The starting design is a 75-residue minibinder that lays its strands across a loop-rich face of human intraflagellar transport protein 25 homolog. All structures and changes in binding described here are predictions from a computational model, not measurements.

Target sequence: MRKIDLCLSSEGSEVILATSSDEKHPPENIIDGNPETFWTTTGMFPQEFIICFHKHVRIERLVIQSYFVQTLKIEKSTSKEPVDFEQWIEKDLVHTEGQLQNEEIVAHDGSATYLRFIIVSAFDHFASVHSVSAEGTVVSNLSS

Starting binder sequence: QLEFKTKRYEKDVRLEFPDGSYRDARASISRVKMPSSVPYGYKLLEDGQVFVSDDEIEDDSYKVKLNGEEVIVRQ

Predicted complex (target, then binder):
Amino acid sequence: MRKIDLCLSSEGSEVILATSSDEKHPPENIIDGNPETFWTTTGMFPQEFIICFHKHVRIERLVIQSYFVQTLKIEKSTSKEPVDFEQWIEKDLVHTEGQLQNEEIVAHDGSATYLRFIIVSAFDHFASVHSVSAEGTVVSNLSS
Amino acid sequence: QLEFKTKRYEKDVRLEFPDGSYRDARASISRVKMPSSVPYGYKLLEDGQVFVSDDEIEDDSYKVKLNGEEVIVRQ
């Protein structure tokens, strides 16, 4: 049984919202599969972004690569629209100078259509997100 | 060896608006050493606006949006 990275844009996923963006560091970089690219915040915290899978998925594991993120909350929704988010995961990340943060999270109850990532606070003026990946399976494709 | 750590300092910058006018502002700047890049985080002290540049502005300018206007930031 083959597992995939559910977040990749090549798998049909999309960042449908980011509360701030920089032209050279847009939110699409979070899920492009390129470790050299990143999204940066350009506003006051909290800042957030939303990944839409465009299908029903079951997430078993999350990997998040970032810089300067201090408190991260992750909410999820199984709704047809990006509403009715429920609190799922909350982590205080560690900052090590010169080293990307790499959070590997074994996920439970990982049924979702949307993931909402809320950067509550950061260690500096901005935070960056270099990738979000979600190991898991497609349960069903969305139908209108 | 300080160049391999995040450094914070202040500089004056000039904001150039589309109508040809300008405004000088003070910025707090973080030079950030990441594994494969060295971004600079700028925070304008008077209003808290943040932007990120791949280079220190001394050598380049950077476009940002401020209150819906495209602004060029220079030193």

At the centre, binder residues V32, M34, P39 and V52 gather around the target's F126. Beside them, the binder's R8, S28, S30 and K43 address target D124 and H125. At the edges, binder T6 hydrogen-bonds to target E97, and binder D54 to target H25.

Round 1 combines R8Y, M34Y and K43Q on three binder strands. R8 forms a salt bridge with target D124, M34 lies against Y67 and F126, and both R8 and K43 touch H125. The modelled interface deteriorates sharply, and no reliable pose emerges. Losing the salt bridge or crowding the aromatic patch could be responsible, but the swaps cannot be separated.

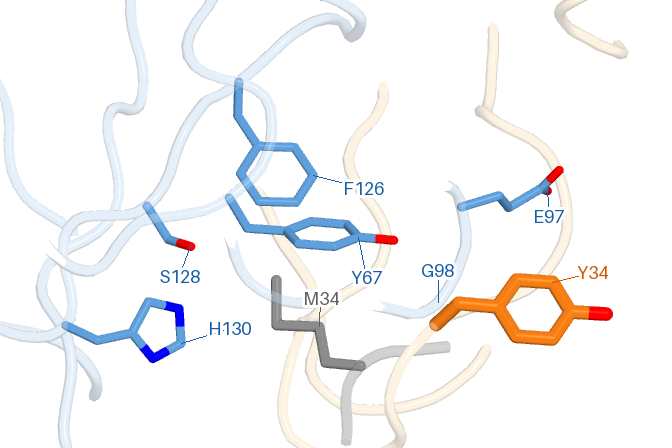
M34Y near target Y67, F126 and H130, with the old side chain in gray, the new one in orange and target residues in blue. Only one of the repeated predictions is pictured each time, with dashes for its possible hydrogen bonds; a bond that most other predictions lack is treated as absent in the text.

Round 2 tries K43R alone, where the third strand rests against target H125. The modelled interface is essentially unchanged. Arginine keeps that contact, suggesting that either long, positive side chain serves, and the starting design stays in place.

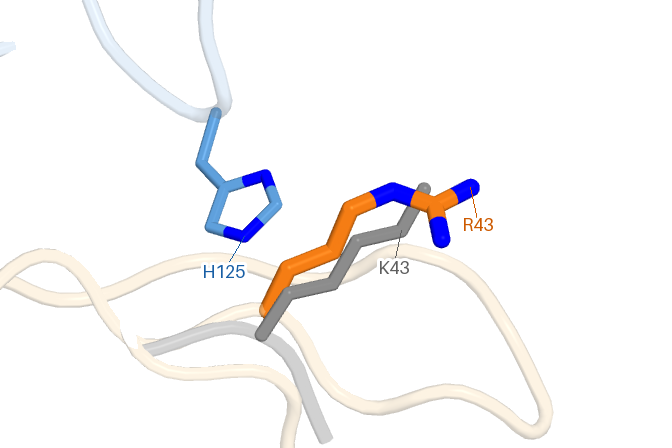
K43R beside target H125.

In round 3, P39W replaces a third-strand proline that touches target F126. The modelled interface deteriorates. The binder can no longer be placed with confidence, perhaps because the rigid indole is too large for the space.

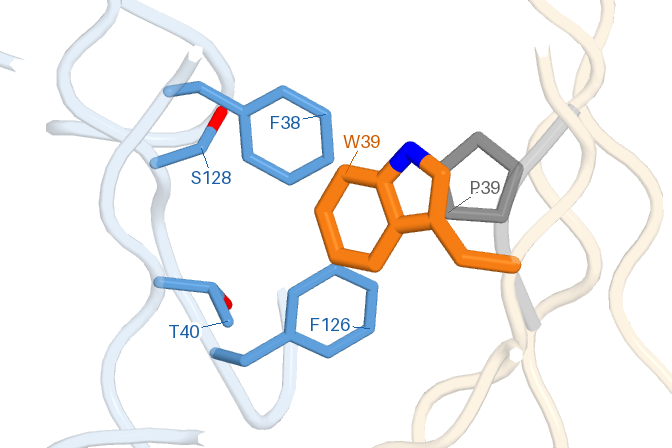
P39W with target F38, T40 and F126.

Round 4 pairs V32H with V50H. On the second strand, V32 meets target Y67, F68 and F126, while V50 on the fourth meets T42 and H125. The pair makes the modelled interface deteriorate, leaving the pose uncertain. Larger, polar rings may suit these valine sites poorly, though either swap could be the cause.

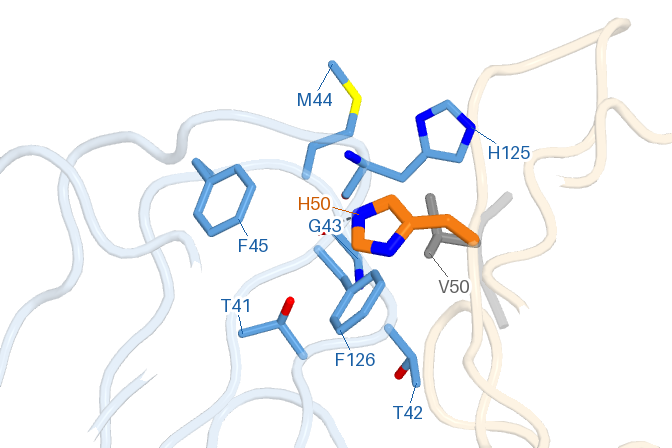
V50H near target T42, M44 and H125.

Round 5 makes the loop swap D54F, removing an aspartate that hydrogen-bonds to target H25. The modelled interface holds level. The ring lies against target H25 and F38, but binder M34 loses touch with F126 and binder V52 with T40, so gains and losses may cancel. The swap is not kept.

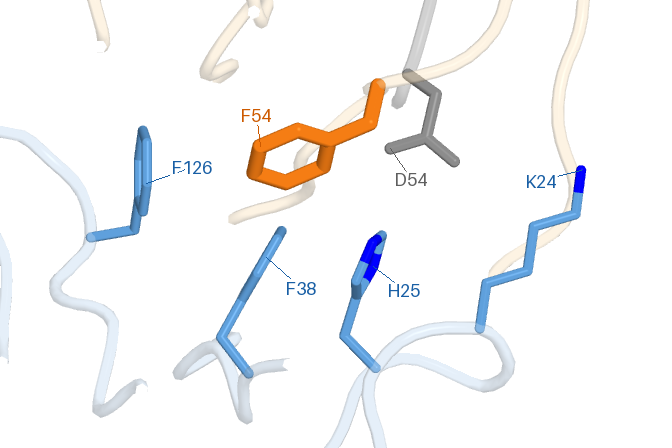
D54F with target K24, H25 and F38.

Round 6 brings R8S, at the arginine paired with target D124, and Q49Y, at a fourth-strand position with no steady contact. A large deterioration of the modelled interface follows, with no dependable pose. Both rounds that remove R8 have fared badly, which suggests that its salt bridge matters, although neither tests it alone.

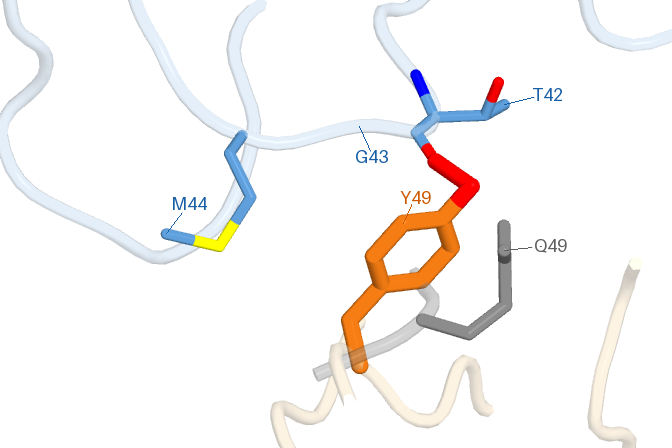
Q49Y near target T42, G43 and M44.

Round 7 combines P39I, at the proline against target F126, with D60G, in a loop that has no lasting contact with the target. The modelled interface improves greatly, and this becomes the best design so far. I39 reaches target H25 and F38 as well as F126, and binder M34 now meets F38. A branched aliphatic group plausibly fills a space too tight for tryptophan, but a contribution from D60G cannot be excluded.

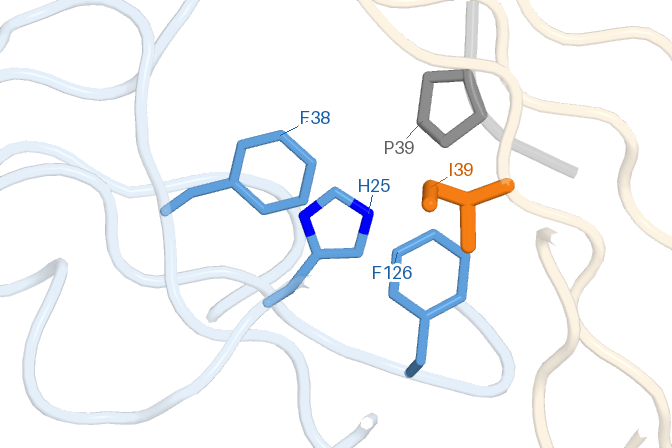
P39I among target H25, F38 and F126.

Round 8 applies K43R to this new background, where the lysine still touches target H125. There is no appreciable change in the modelled interface. Arginine appears simply to reproduce the contact, and lysine stays.

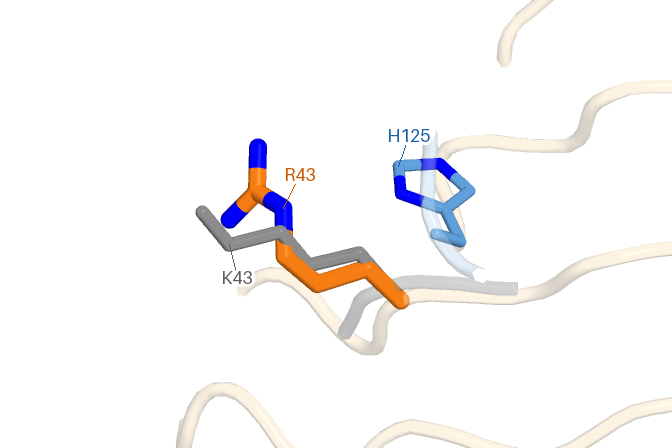
K43R next to target H125.

In round 9, E3Q alters a residue in the binder's N-terminal loop that only grazes target G98. The modelled interface improves, and the swap joins the best design so far. Q3 makes a backbone-to-backbone hydrogen bond with G98, and binder L2 settles against the same glycine. Since the bond involves no side chain, the benefit may be indirect: removing a negative charge could ease the approach to the loop carrying target E97.

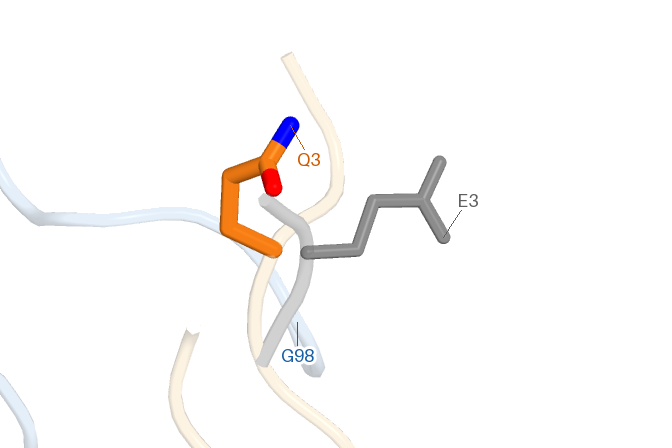
E3Q beside target G98.

Round 10 tries Q1H and G41Y. The terminal Q1 brushes target Q99, and G41 on the third strand makes only faint contact with H125 and F126. Here the modelled interface deteriorates severely. Y41 hydrogen-bonds to target T40 and presses on F126, but the pose shifts, and binder L2, Q3 and F4 lose contacts with G98. The likeliest reading is that a ring in place of glycine displaces the binder, though Q1H is not ruled out.

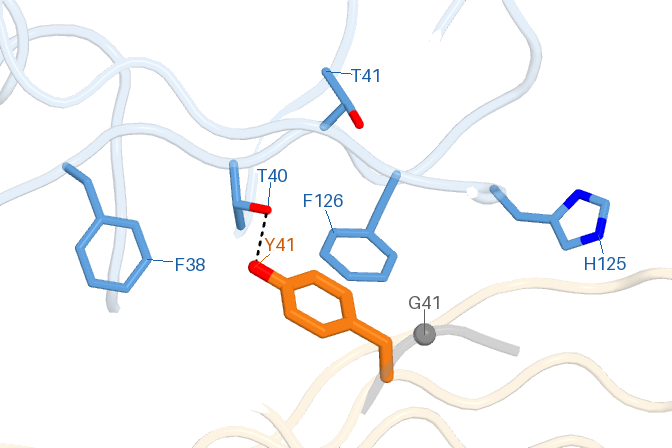
G41Y with target T40, H125 and F126.

Round 11 makes the swap L2R at the leucine resting on target G98. The modelled interface neither improves nor deteriorates, so leucine remains. The arginine hydrogen-bonds to the backbone of target P35 while binder Q3 gives up its bond to G98, apparently an even trade.

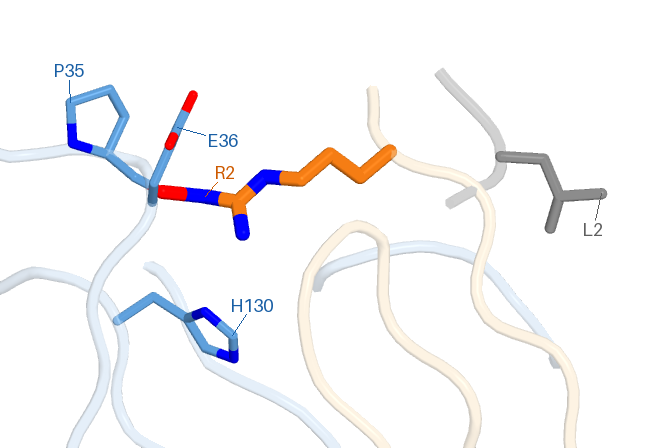
L2R near target P35, E36 and H130, with the old binder laid onto the new pose.

Round 12 returns to K43R beside target H125, now with Q3 present. The modelled interface stays about level, and the swap is dropped. The H125 contact persists, while binder Q3 loses its bond to G98 and binder D55 its salt bridge to K24, suggesting that neither is essential.

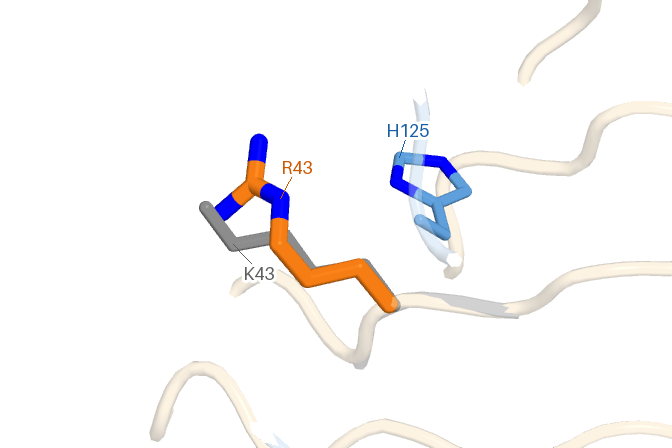
K43R and the target's H125.

Round 13 groups Q3T, K43R and D54S. Q3 bonds to the backbone of target G98, K43 touches H125, and D54 lies against K24, close to the like charge of D22. Together they leave the modelled interface much as it was, and none is kept. S54 hydrogen-bonds to target D22 and R43 stays on H125, but T3 only skims G98. Relief of repulsion at one edge may offset looser contact at the other.

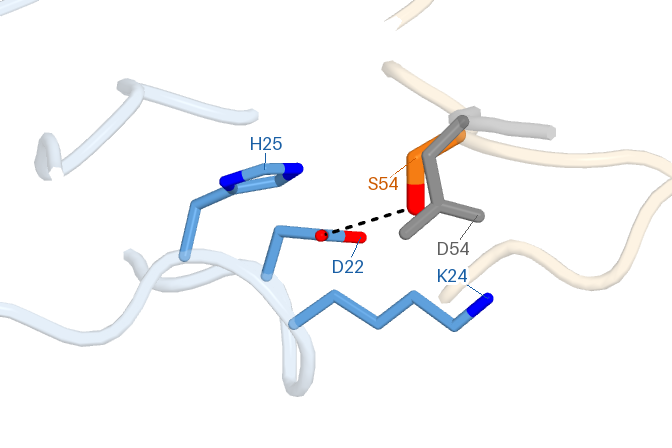
D54S with target D22, K24 and H25.

Round 14 couples K43R, at the H125 contact, with S30T, at a second-strand serine that hydrogen-bonds to target D124. Little changes in the modelled interface, and the pair is set aside. T30 keeps the bond and adds packing against target F68 and D124, as its extra methyl group would allow. Lost contacts with target E97 and G98 may cancel that gain.

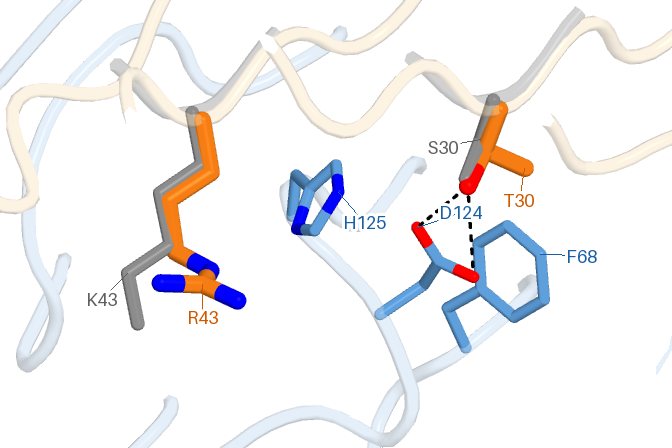
S30T and K43R with target F68, D124 and H125.

In round 15, M34F replaces the methionine lying on target F38, and D55E lengthens the loop residue paired with target K24. The modelled interface deteriorates. F34 touches target F38, Y67 and H130, and E55 retains the salt bridge, so the local contacts do not explain the result. Binder F4 does lose H130, hinting that the new ring competes with it.

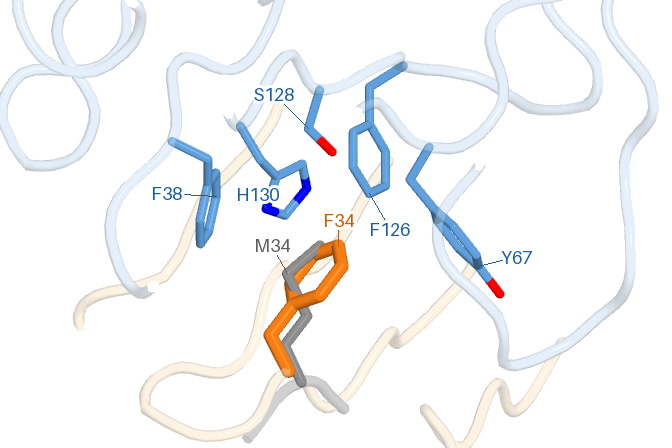
M34F among target F38, Y67 and H130.

Round 16 tests Y42Q, at a third-strand tyrosine in marginal contact with target H125. The result is a slight deterioration of the modelled interface. Glutamine is just as peripheral, while binder L2 and Q3 lose their hold on G98. The tyrosine may help support the binder's sheet, but the contacts offer no clear cause.

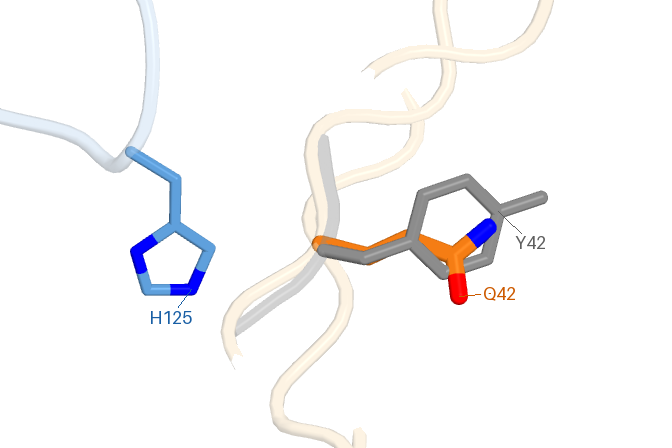
Y42Q near target H125.

Round 17 combines Q3T, T6V and S30T, at residues that hydrogen-bond to target G98, E97 and D124 respectively. The modelled interface improves slightly, and all three enter the best design so far. T3 loses the backbone bond, V6 on the first strand lies against E97, and T30 adds F68 while keeping its bond to D124. Elsewhere, binder L2, V32 and M34 gain target L100, Y67 and H130 respectively. Better nonpolar packing is a plausible reason. T6V is the only swap not seen before, but it has no test of its own.

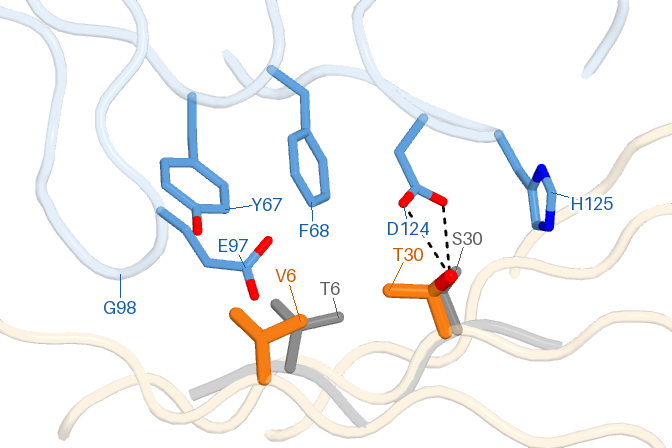
S30T and T6V with target F68, E97 and D124.

Round 18 pairs I29V on the second strand with S36N in a loop, where the old residues scarcely reach target H125 and E36 respectively. With these swaps the modelled interface deteriorates. N36 gains a hydrogen bond to E36, and binder L2 loses target L100. An exposed hydrogen bond may be worth little, and trimming I29 may loosen the binder's own packing, but neither explanation is established.

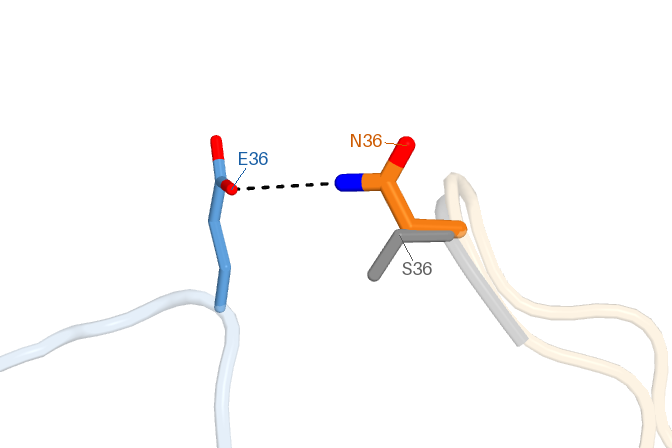
S36N beside target E36.

Round 19 tries T30M and D54K. T30 touches target F68 and bonds to D124, while D54 lies against K24 and H25, near D22. The modelled interface deteriorates steeply, and no trustworthy pose remains. Methionine lacks the hydroxyl for D124 and may crowd the site, while lysine could be repelled by target K24. Either or both may be responsible.

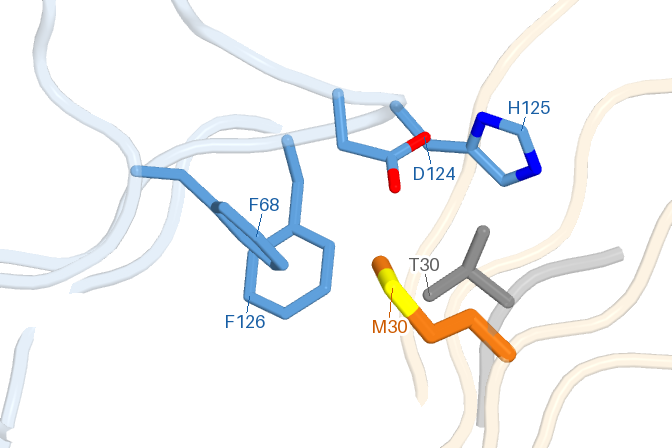
T30M with target F68, D124 and H125.

The best design overall comes from round 17 and carries E3T, T6V, S30T, P39I and D60G relative to the start. Its modelled interface is greatly improved and is predicted with confidence.

Final binder sequence: QLTFKVKRYEKDVRLEFPDGSYRDARASITRVKMPSSVIYGYKLLEDGQVFVSDDEIEDGSYKVKLNGEEVIVRQ

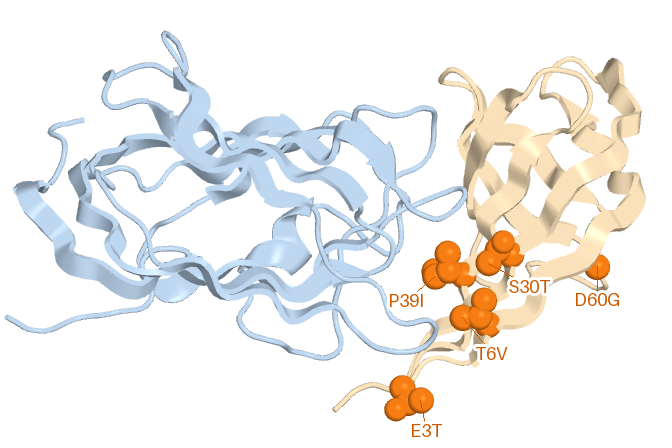
The whole final complex, with the target in pale blue, the binder in pale orange and side chains that differ from the start as orange spheres.

Against this target, the predictions favor moderately sized aliphatic side chains over the aromatic patch of F38, Y67, F68 and F126. Binder V32, M34, I39 and V52 supply them, and I39 arrives, alongside D60G, with the largest gain. Next to that patch, they favor keeping binder R8 for salt bridges to target E97 and D124, S28 for hydrogen bonding to H125, and a small hydroxyl side chain at position 30 for D124. Lysine and arginine serve equally at binder position 43.

Along the target's E97 to L100 loop, the predictions favor an uncharged residue at binder position 3, with L2, F4 and V6 providing nonpolar contact. At the other edge, binder D55 and K63 pair with target K24 and E23, and position 54 accepts aspartate, phenylalanine or serine.

The predictions disfavor tryptophan at binder position 39 and, mildly, glutamine at 42. On the weaker evidence of combined swaps, they also argue against aromatic rings at 34 and 41, histidines at 32 and 50, removal of R8, I29V with S36N, and T30M with D54K. New contacts alone do not ensure a better modelled interface, and the favored designs fill the space at the centre without displacing the binder.